Biochemist: The target is EthD, an ethyl tert-butyl ether degradation protein from Pseudomonadota: MFIRCAFFQGNVKPGMEDAFNRYIRDNLVPLWTRFPGAQEVRVLRQVESDVADPHFGMVLSVRYPSREAIEIALASEVRMKSKEVSKDMIAMFDGTVFHTVFSADEYALPTD

The starting binder is a nanobody: EVQLVESGGGLVQAGGSLRLSCVASGIIIRGRLMAWYRQPPGNERDWVATILNSVTAYADSVKGRFTVSRDNAKNTLYLQMNSLEPEDTATYYCWDKKLDIWGQGTLVTVSS

Which site are we discussing?

Structural biologist: A mostly helical patch of the target, where Ala69, Ile72 and Ala75 lie among Glu68, Glu71 and Glu77. Loops supply Pro36, Gly37 and Pro65, while Arg34 and Lys81 add positive charge. Numbering runs sequentially along each chain, without an antibody scheme. All structures and binding effects here are computed, not measured in a laboratory.

Biochemist: Suppose the binder has phenylalanine in place of Leu33 in CDR1 and valine in place of Leu52 in CDR2. Would it bind more poorly?

Structural biologist: Yes, it is predicted to, so the starting design remains the incumbent, our best so far. One hydrophobic side chain grows and the other shrinks, but neither design can be placed reliably on the target, so contacts offer no explanation.

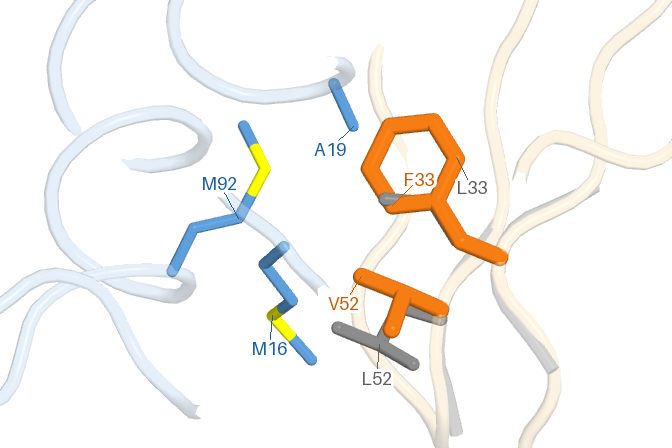
Phenylalanine in place of Leu33 and valine in place of Leu52, with the old binder laid onto the new pose, old side chains gray, new ones orange, and target Met16, Ala19 and Met92 blue. Here and below, any dashes link polar atoms that lie close in one sampled model; some don't hold up in repeat predictions, and the text doesn't count them.

Biochemist: Gain, loss or no change from phenylalanine in place of Leu33 with leucine in place of Thr50 in CDR2?

Structural biologist: A predicted loss. Both add bulk and position 50 loses its hydroxyl, but how this mutant docks is also uncertain.

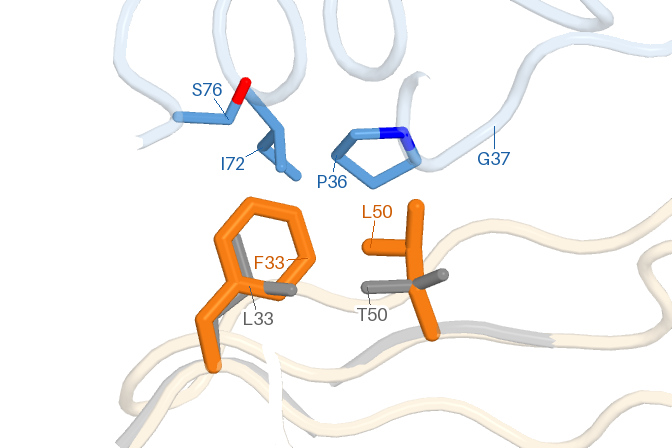
Phenylalanine in place of Leu33 and leucine in place of Thr50 near target Pro36 and Ile72, with the old binder laid onto the new pose.

Biochemist: Consider tyrosine in place of both Val55 in CDR2 and Trp95 in CDR3. Does that raise, lower or preserve binding?

Structural biologist: It lowers predicted binding. A small side chain becomes aromatic and a large ring system shrinks. With no trustworthy placement, I cannot blame either.

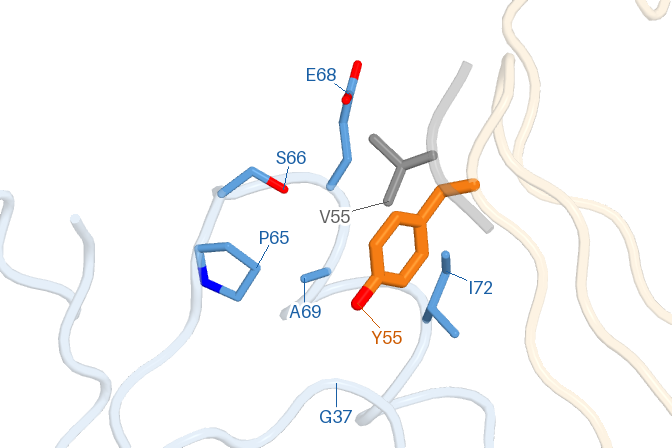
Tyrosine in place of Val55, with target Glu68, Ala69 and Ile72.

Biochemist: Suppose we have lysine in place of Leu33 and serine in place of Thr50. A poorer binder?

Structural biologist: Yes, a poorer one in the model. Position 33 gains a charge and position 50 loses a methyl group, though their partners remain unresolved.

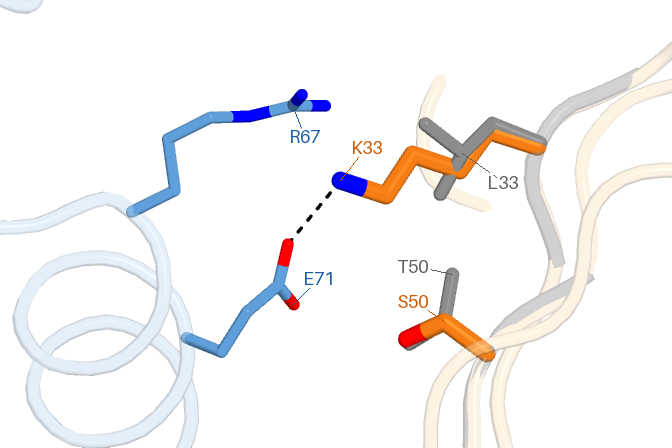
Lysine in place of Leu33 and serine in place of Thr50 near target Arg67 and Glu71, with the old binder laid onto the new pose.

Biochemist: Gain, loss or no change from glycine in place of Ala57 in CDR2?

Structural biologist: A computed loss. Glycine may loosen the backbone, but there is no dependable complex to support that inference.

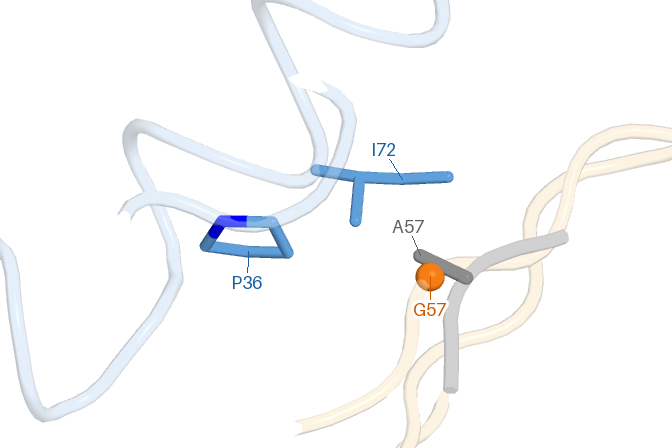
Glycine in place of Ala57, with target Pro36 and Ile72.

Biochemist: Consider serine in place of Val55 and phenylalanine in place of Trp95. What happens to binding?

Structural biologist: It is predicted to fall. Both reduce the surface available for packing, but the docking is too uncertain to identify a lost contact.

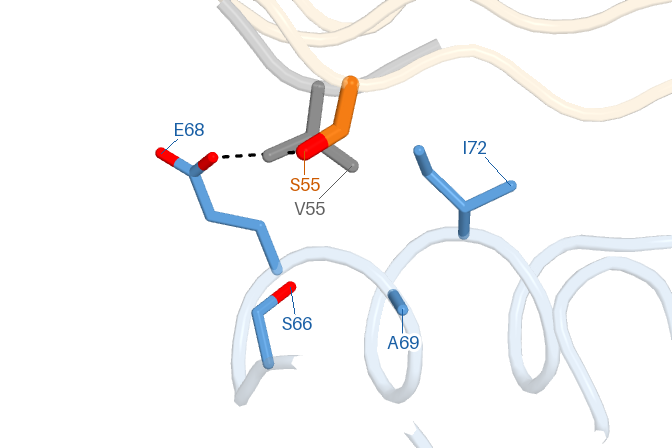
Serine in place of Val55, with target Glu68, Ala69 and Ile72.

Biochemist: Suppose CDR2 has isoleucine in place of Thr50 and valine in place of Ile51. Would binding suffer?

Structural biologist: Yes, according to the prediction. Both positions stay beta-branched, and the binder still finds no convincing orientation, leaving the cause open.

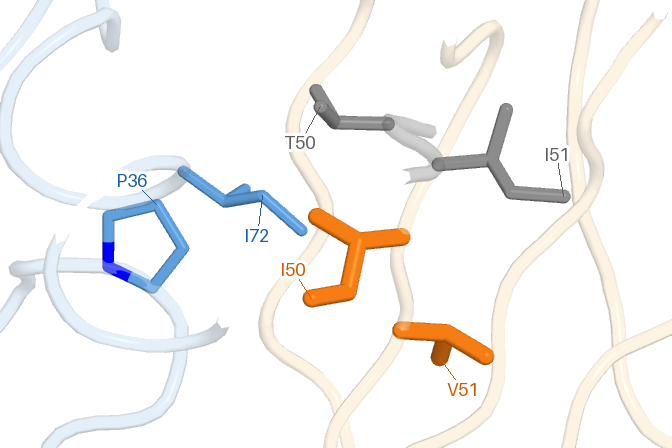
Isoleucine in place of Thr50 and valine in place of Ile51, with target Pro36 and Ile72.

Biochemist: Gain, loss or no change from aspartate in place of Ser54 in CDR2?

Structural biologist: A predicted gain, and this mutant becomes the incumbent. The binder now has a credible placement, yet Asp54 makes no lasting contact with the target. Its charge or its influence on loop shape might act indirectly.

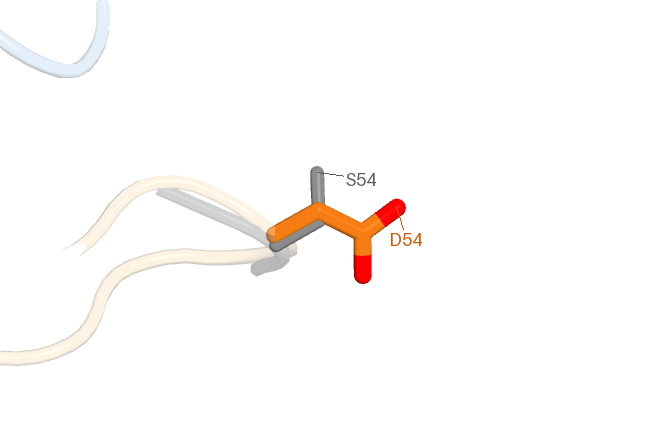
Aspartate in place of Ser54, with no target residue near enough to draw.

Biochemist: Keeping Asp54, consider phenylalanine in place of Ala57. Does binding rise, fall or hold?

Structural biologist: It falls sharply in the model. Ala57 only grazes target Pro36 and Ile72, and with phenylalanine the placement becomes unreliable. The ring may not fit these particular surroundings.

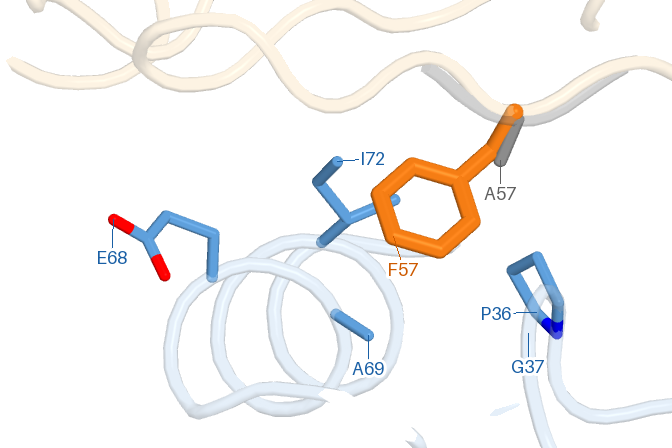
Phenylalanine in place of Ala57, laid onto the earlier pose beside target Pro36, Gly37 and Ile72.

Biochemist: Suppose there is proline in place of Val55. A poorer binder?

Structural biologist: Yes, predicted to be far poorer. Val55 rests against target Glu68, Ala69 and Ile72, whereas the mutant has no clear docking. Proline restricts the backbone and may distort this part of the loop.

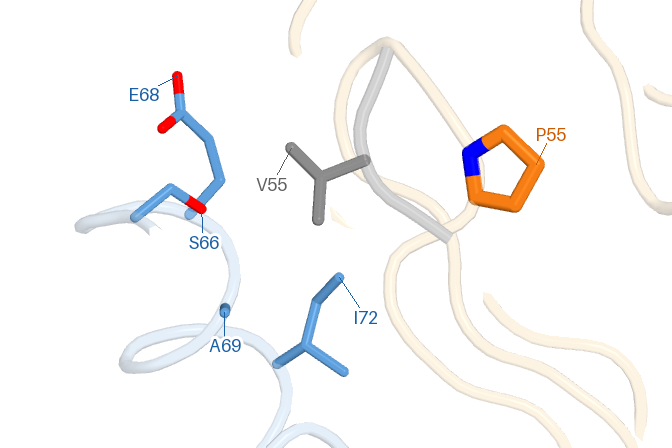
Proline in place of Val55, laid onto the earlier pose beside target Glu68, Ala69 and Ile72.

Biochemist: Gain, loss or no change from alanine in place of both Leu33 and Thr56?

Structural biologist: A large predicted loss, with no reliable complex. Leu33 lies against target Glu71, Ile72 and Ala75, while Thr56 just brushes Ile72. Losing the leucine's packing is a plausible cause, but the replacements are not separated.

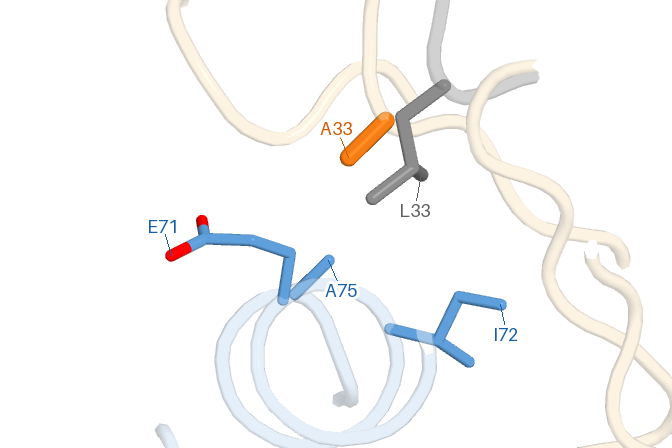
Alanine in place of Leu33, with target Glu71, Ile72 and Ala75.

Biochemist: Consider tyrosine in place of Leu33 and leucine in place of Ile51. Is binding raised, lowered or preserved?

Structural biologist: Greatly lowered, the model says. Leu33's packing and Ile51's faint contact with target Ile72 give way to an uncertain arrangement. Tyrosine may be too bulky against the helix, though altered branching at 51 could also matter.

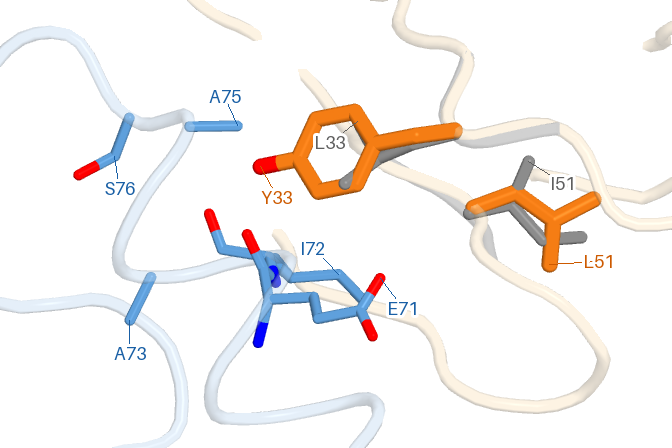
Tyrosine in place of Leu33 and leucine in place of Ile51, laid onto the earlier pose beside target Glu71, Ile72 and Ala75.

Biochemist: Suppose we have threonine in place of Ile28 in CDR1 and valine in place of Thr56 in CDR2. Would it be a poorer binder?

Structural biologist: No, a better one by prediction, and the new incumbent. Position 28 has no persistent target contact before or after, and position 56 loses its light touch on target Ile72. Elsewhere, binder Arg45 gains a salt bridge to target Glu77, suggesting an indirect benefit.

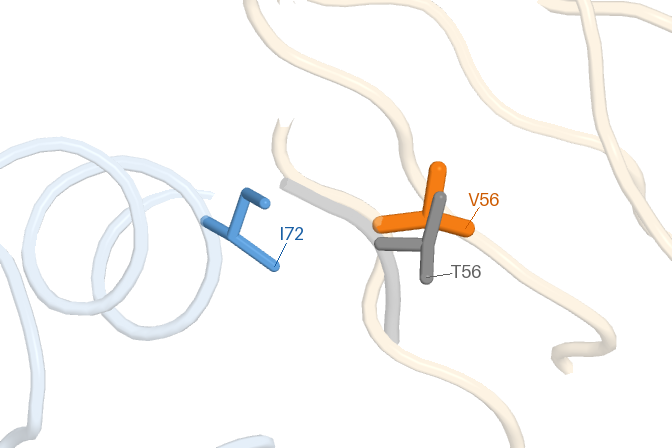
Valine in place of Thr56, with target Ile72.

Biochemist: Gain, loss or no change from proline in place of Thr50 together with phenylalanine in place of Ala57?

Structural biologist: A large predicted gain, and both carry forward. Pro50 keeps threonine's packing against target Ile72 and adds Pro36. Where Ala57 merely skims target Pro36 and Ile72, Phe57 covers Gly37, Pro65, Ala69 and Ile72, a largely nonpolar surface suited to a ring. In the framework, binder Tyr37 gains a hydrogen bond to the backbone of target Glu77, and binder Glu44 and Asp46 form salt bridges with target Lys81 and Arg34, respectively.

Phe57 alone fares badly in the earlier mutant, so Pro50 may help accommodate it. However, Thr28 and Val56 are also present now.

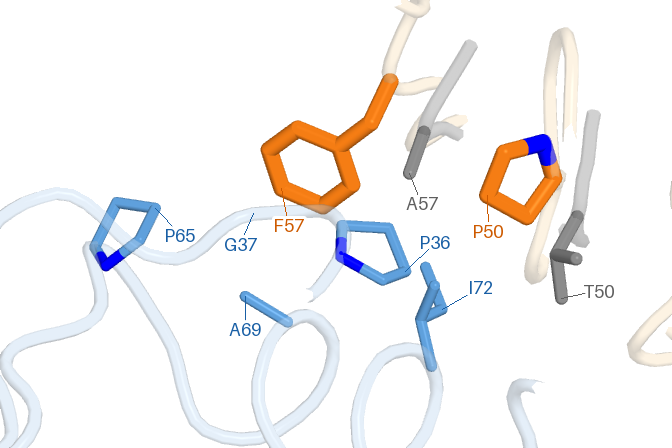
Proline in place of Thr50 and phenylalanine in place of Ala57, with target Pro36, Gly37, Pro65, Ala69 and Ile72.

Biochemist: Consider isoleucine in place of Thr28 and alanine in place of Phe57. Does that raise, lower or preserve binding?

Structural biologist: It lowers predicted binding greatly, and the docking becomes doubtful. Thr28 has no stable target partner, so removing the ring's packing seems the likelier cause, although both change together.

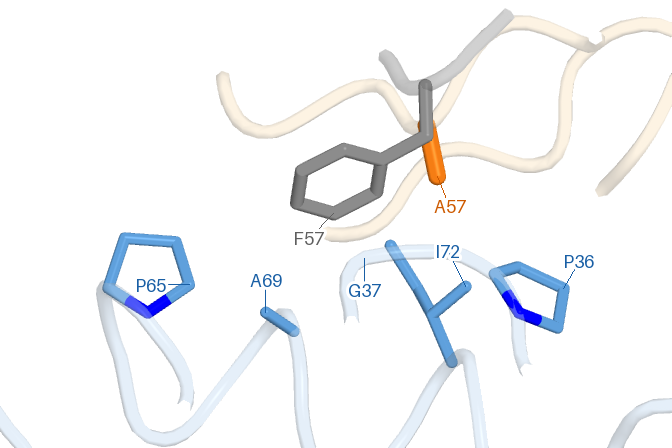
Alanine in place of Phe57, with target Gly37, Pro65, Ala69 and Ile72.

Biochemist: Suppose there is aspartate in place of Leu52. Would the binder be poorer?

Structural biologist: Yes, far poorer in the prediction. Leu52 nestles against target Glu68, Glu71 and Ile72, while the mutant has no settled placement. Aspartate probably sacrifices hydrophobic packing and repels the glutamates.

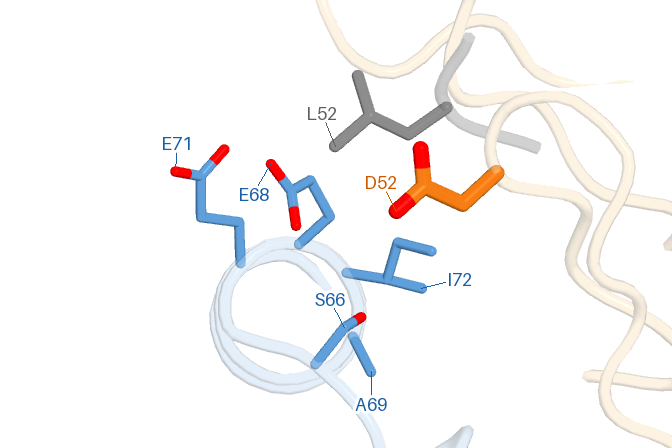
Aspartate in place of Leu52, with target Glu68, Glu71 and Ile72.

Biochemist: Which design is best overall?

Structural biologist: The one carrying Thr28, Pro50, Asp54, Val56 and Phe57, predicted to bind far better than the start, with a confidently modelled interface: EVQLVESGGGLVQAGGSLRLSCVASGITIRGRLMAWYRQPPGNERDWVAPILNDVVFYADSVKGRFTVSRDNAKNTLYLQMNSLEPEDTATYYCWDKKLDIWGQGTLVTVSS

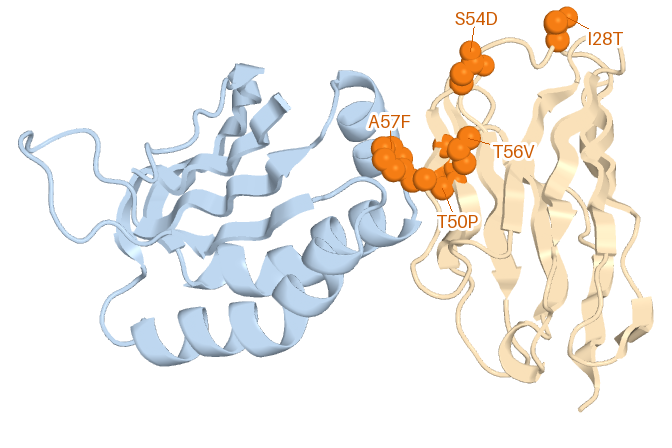
The final complex, with the target pale blue, the binder pale orange and side chains that differ from the start as orange spheres.

Biochemist: What does this target want from a binder?

Structural biologist: The predictions favor nonpolar side chains around target Ile72: binder leucines at 33 and 52, valine at 55, and phenylalanine at 57 accompanied by proline at 50. Binder Trp95 and Lys97 lean on target Ala75, and binder Trp102 on target Glu77. Binder Trp47 covers target Pro36 and hydrogen-bonds to the backbone of target Arg34.

Around that core, they favor complementary framework charges, with binder Glu44, Arg45 and Asp46 facing target Lys81, Glu77 and Arg34, plus the hydrogen bond from binder Tyr37. They also favor keeping binder Asp54 and the Thr28 and Val56 pair, despite their lack of steady contacts.

They argue against aspartate at 52, proline at 55 and glycine at 57, and against assuming that a ring at 57 fits regardless of its neighbors. Every mutant replacing binder Leu33 or Trp95 also fares worse, though always alongside another replacement.